# Fitting a nanobody to a bacterial NIL domain

How does a protein grip a surface where greasy side chains, charged groups and exposed backbone lie side by side? Burying nonpolar atoms pays, but stripping water from a polar group costs energy unless a new partner replaces it. A bacterial NIL domain-containing protein poses this problem across its helices, strands and loops, and our binder is a 118-residue nanobody.

Target sequence: MSATIRKLTMSFPQKLIREPILHNISMKFGVVFNISRANVNDEMGYLELSLEGTDEALDQAIKYLSERGVTITES

Starting nanobody: EVQLVESGGGLVQPGGSLRLSCTASGMSDGFYYMGWYRQAPGNQRELAATISSEGDTEYADSVKGRFTISRDKNTVYLQMNSLKPEDTAVYYCHLLLLSRSGDIHQYWGQGTQVTVSS

A model of the two together, with the target as the first chain:
């Protein structure tokens, strides 16, 4: 069973920057994140990243992030 | 440029202990998470433990109670006790750094082998 890579753009409230939300998806679902571009200002954070995992794990991770207040766009 | 140097891996019998260390050089000031992912042959890399620059820790369920992560400045230690064959993996130091300018940077170490075998 091979891993799939999904490329995402995320935006989120600034307060989430210090929360371990990316580490949690790794821990809970076994996905690996790789950040290609990021910017954080006083109001919000922006990330371009890839997630690697099984399709099922990636679906769960995206749902988890959305439930935490992250706006996600798939590339 | 940031460099991560891991050490402390090796071969150990089940029930044994190892202590990994990872030192980040060239790191700018900022908030960070630093810790270890591990990868067994044929598997995906998985997060084992991480600690923030403020001391908050997170552990995978599979290692809770056996592994302890700690930090001292830009060095992070993973104390691994009661090791099991399923802990056999390459352990990769991982750094997620939020700089004061708002940039986020991700770094990986070269990996250190941990083998638990009788």
């Amino acid at each position: 069973m091979s891993a799939t890579i999904r490329k995402l753009t995320m935006s989120f409230p600034q307060k989430l920057i210090r929360e371990p939300i990316l580490h949690n998806i790794s821990m809970k679902f076994g996905v690996v994140f790789n950040i290609s571009r990021a910017n954080v200002n006083d109001e919000m954070g922006y990330l371009e990243l890839s997630l690697e995992g099984t399709d099922e794990a990636l679906d769960q991770a995206i749902k988890y992030l959305s439930e935490r207040g992250v706006t996600i766009t798939e590339s | 440029e940031v460099q991560l140097v891991e050490s402390g891996g090796g071969l150990v019998q089940p029930g044994g202990s190892l202590r990994l260390s990872c030192t980040a050089s060239g790191m700018s000031d900022g908030f960070y998470y630093m810790g270890w992912y591990r990868q067994a042959p044929g598997n995906q890399r998985e997060l084992a433990a991480t600690i923030s620059s403020e001391g908050d820790t997170e552990y995978a369920d599979s290692v809770k109670g056996r592994f302890t992560i700690s930090r001292d400045k830009n060095t992070v230690y993973l104390q691994m006790n009661s090791l099991k064959p399923e802990d056999t993996a390459v352990y990769y130091c991982h750094l997620l750094l939020l700089s004061r300018s708002g940039d986020i940077h991700q770094y990986w170490g070269q990996g250190t082998q941990v083998t638990v075998s009788s």

Nothing here has been assayed: the structures and all effects on binding are a model's predictions. Residues are numbered sequentially along each chain, without an antibody numbering scheme. Each candidate is made from, and compared with, the parent sequence, meaning the best design so far. Substitutions are always in the binder.

## Valine in place of Phe31 and Ile104

Phe31, in CDR1, rests against the target's Arg18, while Ile104, in CDR3, touches its Ala38 and Val40. Can valine serve at both positions?

Result: The candidate is predicted to bind worse and is set aside. It has no reliable pose, and either shortened side chain could be responsible.

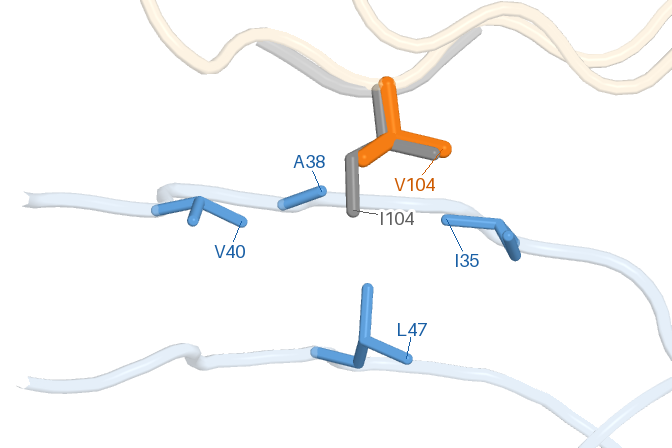
Valine in place of Ile104 near target Ile35, Ala38, Val40 and Leu47, with the old side chain gray, the new one orange and target residues blue. Throughout, dashed lines are the polar contacts of just the one model drawn; the text goes by what most predictions agree on, which may be fewer bonds.

## Threonine in place of Ser52, leucine in place of Ile104

Ser52, in CDR2, makes no lasting contact, and Ile104 lies on target Ala38 and Val40. What happens with threonine at the first and leucine at the second?

Result: Predicted affinity rises, and both substitutions enter the parent sequence. Leu104 meets target Ile35, Ala38 and Leu47, while binder Tyr33 gains hydrogen bonds to the backbone of target Ile17 and Glu19. Leucine's branching may suit this nonpolar patch, though Thr52, still without steady contact, could contribute indirectly.

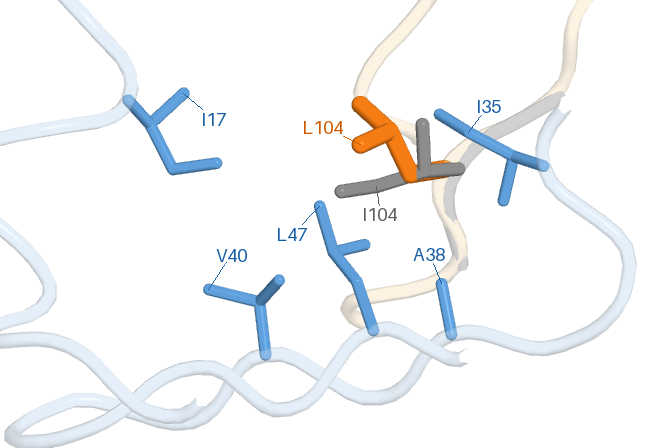
Leucine in place of Ile104, with target Ile17, Ile35, Ala38, Val40 and Leu47.

## Asparagine in place of Phe31, arginine in place of Gly102

Phe31 lies against target Arg18, and Gly102, in CDR3, forms a backbone-to-backbone hydrogen bond with target Val40. How do polar replacements fare?

Result: The pair is computed to be strongly unfavorable and is dropped. With no dependable pose, we cannot separate the lost ring from the added bulk and charge.

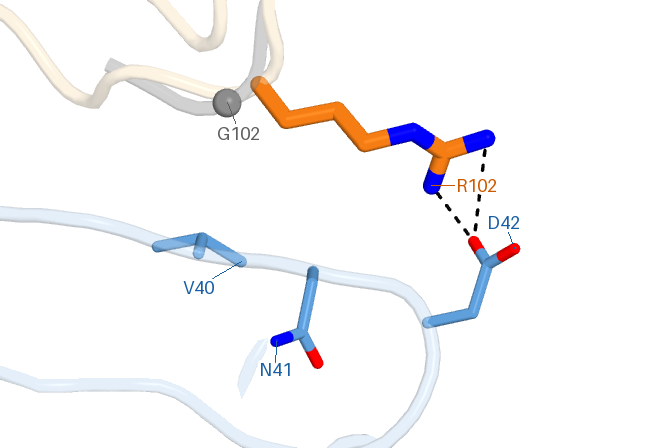
Arginine in place of Gly102, with target Val40, Asn41 and Asp42.

## Arginine in place of Tyr59, proline in place of Leu104

Tyr59, in CDR2, only grazes target Met27, whereas Leu104 contacts target Ile35, Ala38 and Leu47. What do arginine and proline do here?

Result: Predicted affinity falls sharply, so the parent sequence stands. No convincing pose emerges. Proline may distort CDR3, but the arginine could also be at fault.

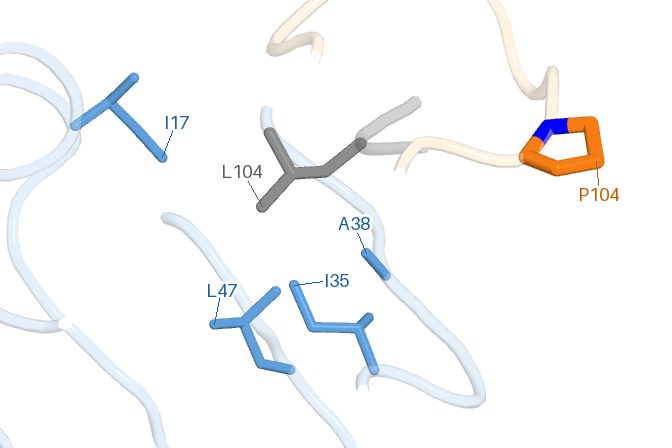
Proline in place of Leu104, overlaid on the parent's pose, with target Ile17, Ile35, Ala38 and Leu47.

## Glutamine in place of Phe31

Phe31 offers its ring to target Arg18. Can glutamine, as the sole substitution, do that job?

Result: This candidate is predicted to bind far worse and is discarded. Its placement is uncertain, but an aromatic face probably supports arginine's flat, charged group in a way an amide cannot.

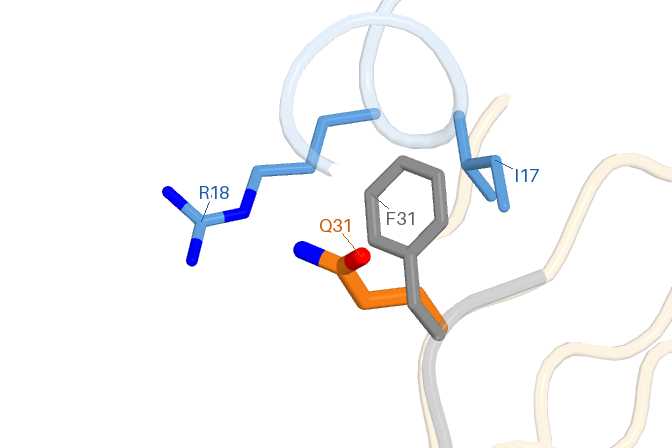
Glutamine in place of Phe31, with target Ile17 and Arg18.

## Methionine in place of Glu58

Glu58, in CDR2, sits against target Pro20 and Met27. What follows from exchanging its carboxylate for a thioether?

Result: The substitution is predicted to boost binding greatly and joins the parent sequence. Met58 retains those contacts and adds target His23 and Asn24. A flexible, uncharged chain likely covers this surface without the cost of partly burying a charge.

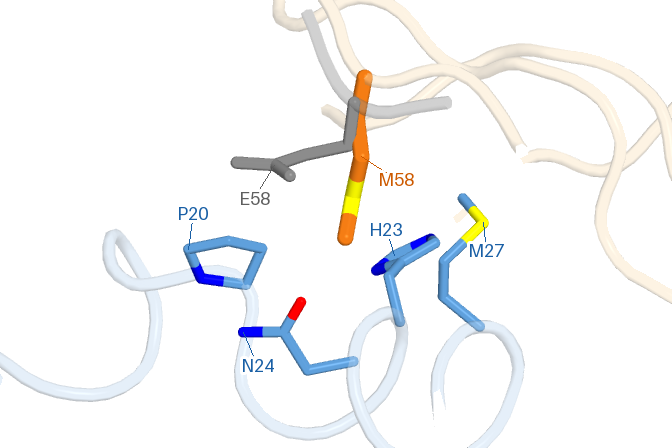
Methionine in place of Glu58, with target Pro20, His23, Asn24 and Met27.

## Tryptophan in place of Tyr33

Tyr33, in CDR1, hydrogen-bonds to the backbone of target Ile17, Arg18 and Glu19 and leans on target Pro20 and His23. How does a larger ring compare?

Result: Predicted affinity is essentially unchanged, and tyrosine stays. Trp33 loses the hydrogen bonds but lies against target Arg18, Pro20 and His23, so broader packing may compensate.

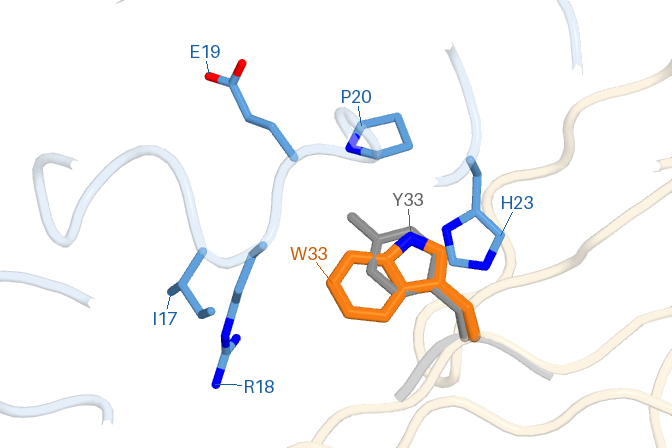
Tryptophan in place of Tyr33, with target Ile17 through Pro20 and His23.

## Phenylalanine in place of Leu104

In the current parent sequence, Leu104 touches target Ile17, Ile35, Ala38 and Leu47. What does an aromatic ring make of this patch?

Result: It is predicted to impair binding, and leucine remains. Phe104 trades target Ile17 for Val40, and binder Tyr33 loses its bond to the Ile17 backbone. The rigid ring may shift the neighboring interface.

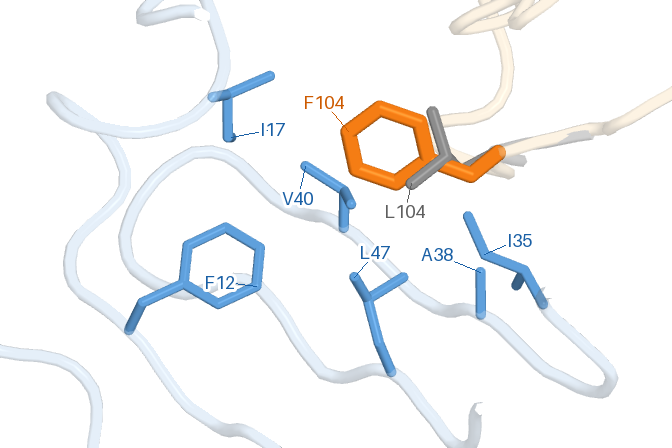
Phenylalanine in place of Leu104, with target Phe12, Ile17, Ile35, Ala38, Val40 and Leu47.

## Asparagine in place of Met58

Met58 spans target Pro20, His23, Asn24 and Met27. Will a short, neutral amide do as well?

Result: Predicted affinity falls steeply, so methionine is kept. Asn58 reaches only Met27, and binder Leu98 loses contact with target Ile17. Removing glutamate's charge is apparently not enough; length and nonpolar surface seem to matter.

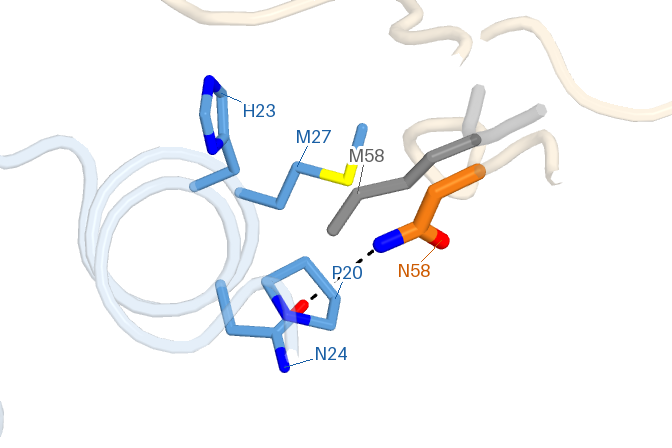
Asparagine in place of Met58, with target Pro20, His23, Asn24 and Met27.

## Glycine in place of Leu98

Leu98, in CDR3, contacts target Ile17 and Val40. What if its side chain goes altogether?

Result: The candidate is predicted to bind worse and is not retained. Gly98 makes no steady contact. Binder Leu104 picks up target Val40, but binder Phe31 leaves target Arg18, and binder Tyr33 loses its bonds to the Ile17 and Arg18 backbone. Leucine may therefore help brace CDR1.

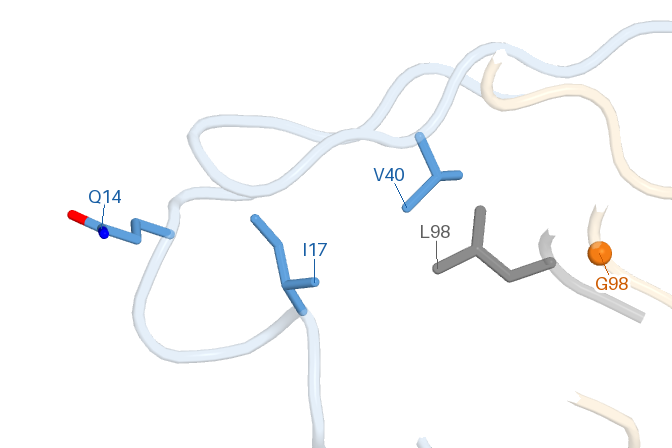
Glycine in place of Leu98, with target Gln14, Ile17 and Val40.

## Lysine in place of Leu96

Leu96, in CDR3, packs against the target's His23 and Phe33. How does lysine fare beside these rings?

Result: It is predicted to diminish binding severely and is rejected. There is no trustworthy pose to inspect, though burying an unpaired charge is a plausible cost.

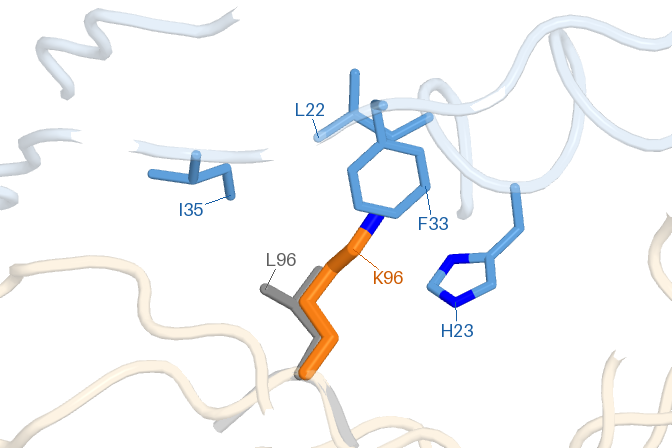
Lysine in place of Leu96, overlaid on the parent's pose, with target Leu22, His23, Phe33 and Ile35.

## Glycine in place of Phe31, threonine in place of Tyr33

Phe31 meets target Arg18, while Tyr33 engages the target's Ile17 to Pro20 stretch and His23. What happens when both rings give way to small residues?

Result: The combination is computed to be highly unfavorable and goes no further. Gly31 has no steady partner, and Thr33 touches only His23. Other contacts vanish too, including the salt bridge from binder Glu54 to target Arg18. The loss cannot be apportioned between the substitutions.

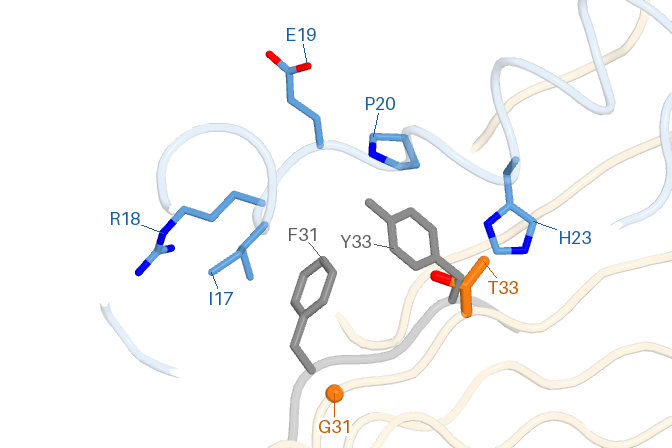
Threonine in place of Tyr33 and glycine in place of Phe31, with target Ile17 through Pro20 and His23.

## Serine in place of Tyr33

Tyr33 brings a hydroxyl to the target's backbone and a ring to its Pro20 and His23. Is serine's hydroxyl sufficient?

Result: Predicted affinity falls a long way, and tyrosine is retained. Ser33 merely brushes His23, presumably being too short either to reach that backbone or to replace the ring's packing.

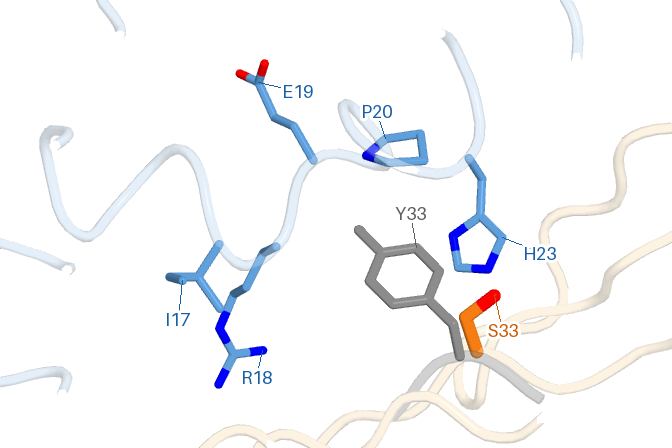
Serine in place of Tyr33, with target Ile17 through Pro20 and His23.

## Tyrosine in place of His94

His94, at the base of CDR3, rests on the target's Phe33. What does a longer aromatic side chain bring?

Result: It is predicted to impair binding greatly, so histidine stays. Tyr94 keeps Phe33 and both packs against and hydrogen-bonds to target His23, while binder Gln106 gains packing on target Asn34. However, binder Thr50 and Leu96 lose His23, suggesting that the new bond displaces more valuable contacts.

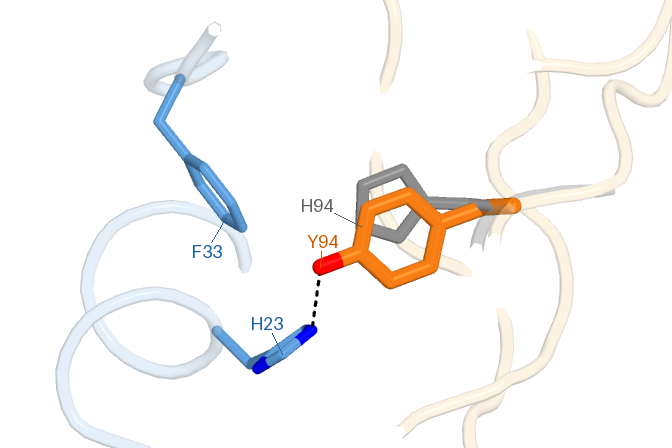
Tyrosine in place of His94, with target His23 and Phe33.

## Leucine in place of Gly102

Gly102 holds target Val40 through a backbone hydrogen bond. What happens when it acquires a nonpolar side chain?

Result: The substitution is predicted to improve binding greatly and enters the parent sequence. Packing against target Val40 and Asn41 replaces the hydrogen bond. Binder Gln106 gains packing on target Asn34, while binder Leu98 and Leu104 release target Val40 and Ile35, respectively. The newly covered surface probably outweighs those losses.

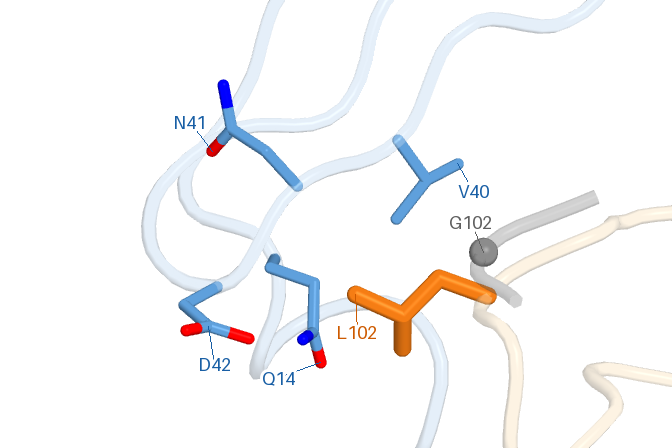
Leucine in place of Gly102, with target Gln14, Val40, Asn41 and Asp42.

## Arginine in place of Leu98

Leu98 now touches just Ile17 on the target. Can arginine take over?

Result: The candidate is predicted to bind much worse, and leucine stays. No credible pose is found. A positive charge plausibly suits neither nonpolar Ile17 nor the target's nearby Arg18.

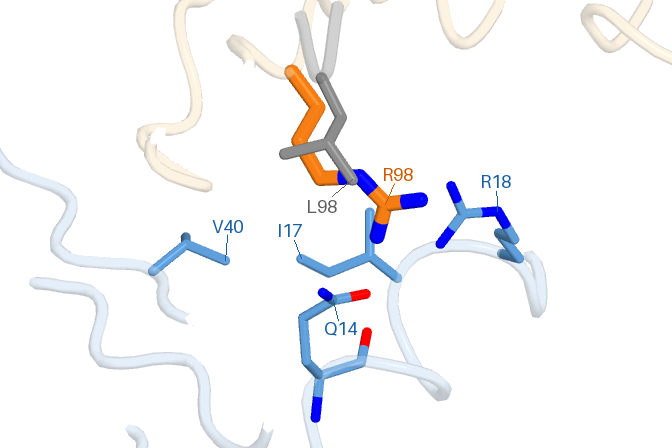
Arginine in place of Leu98, overlaid on the parent's pose, with target Gln14, Ile17, Arg18 and Val40.

## Leucine in place of His94

His94 lies against the target's Phe33. How does a purely nonpolar residue compare?

Result: Leucine is computed to be very unfavorable and is not adopted. Lacking a reliable pose, we have no contacts to explain why. Taken with the tyrosine candidate, this suggests a need for histidine's compact, polar ring.

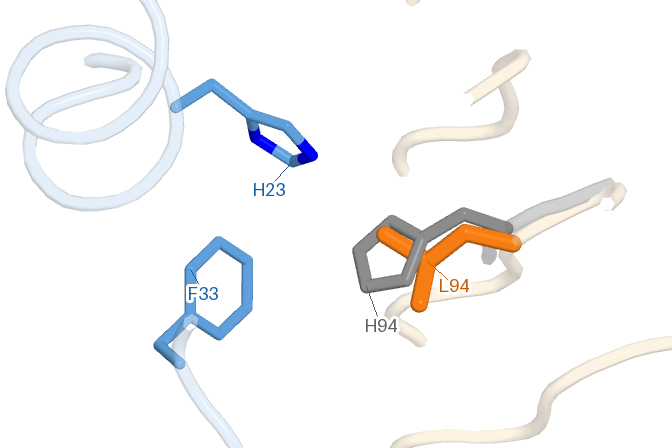
Leucine in place of His94, with target His23 and Phe33.

## Leucine in place of Tyr33, phenylalanine in place of Tyr59

Tyr33 bonds to the target's backbone and covers its Pro20 and His23, while Tyr59 skims its Met27. What do nonpolar replacements achieve?

Result: Together they are predicted to diminish binding sharply, and neither is kept. Leu33 holds only His23, Phe59 still skims Met27, and binder Leu104 exchanges target Ile17 for Ile35. Position 33 is the likelier cause, though this candidate does not isolate it.

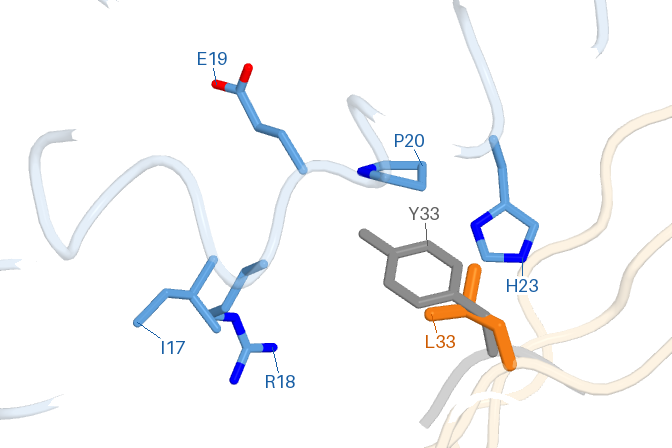
Leucine in place of Tyr33, with target Ile17 through Pro20 and His23.

## Threonine in place of Leu96

Leu96 lies against the target's His23 and Phe33. What about a smaller, uncharged residue?

Result: Predicted affinity falls heavily, leaving the parent sequence unchanged. Thr96 only grazes target His23, Phe33 and Ile35, and binder Tyr33 loses its bond to the target's Ile17 backbone. Threonine seems too short and polar to fill the space.

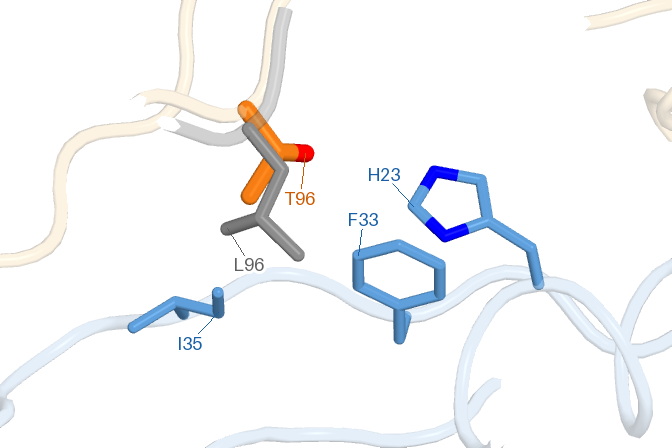
Threonine in place of Leu96, with target His23, Phe33 and Ile35.

## What this target wants from a binder

The best design is the candidate that introduces Leu102, and it also carries Thr52, Met58 and Leu104. It is predicted to bind far better than the starting nanobody, with a confidently modelled interface.

Final nanobody: EVQLVESGGGLVQPGGSLRLSCTASGMSDGFYYMGWYRQAPGNQRELAATITSEGDTMYADSVKGRFTISRDKNTVYLQMNSLKPEDTAVYYCHLLLLSRSLDLHQYWGQGTQVTVSS

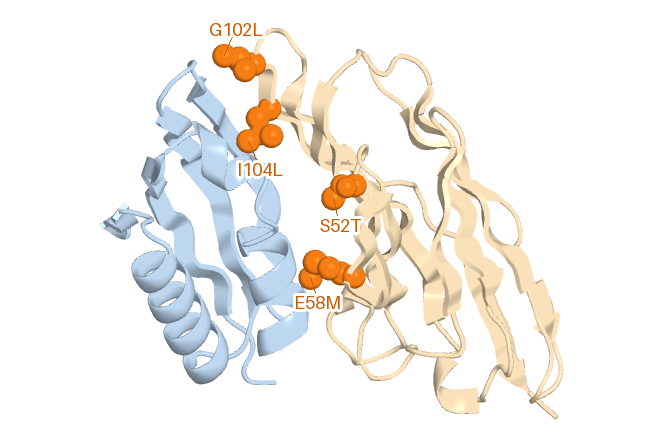
The final complex, with the target pale blue, the binder pale orange and side chains that differ from the start as orange spheres.

Around the target's Arg18, Pro20 and His23, the predictions favor aromatic binder residues: phenylalanine at 31 and tyrosine at 33, where tryptophan does about as well. They favor long, nonpolar methionine at 58, across target Pro20, His23 and Met27.

In CDR3, they favor histidine at 94 and leucine at 96 against the target's Phe33, with leucines at 98, 102 and 104 covering the patch around its Ile17, Ala38 and Val40. Binder Tyr37, Leu47, Thr50, Gln106 and Trp108 also contact the target, but their importance is untested.

The predictions argue against losing the CDR1 rings, putting short or positively charged residues at 96 or 98, and placing bulkier rings at 94 or 104. Overall, they favor well-fitted nonpolar packing, and an extra hydrogen bond need not repay the contacts it disturbs.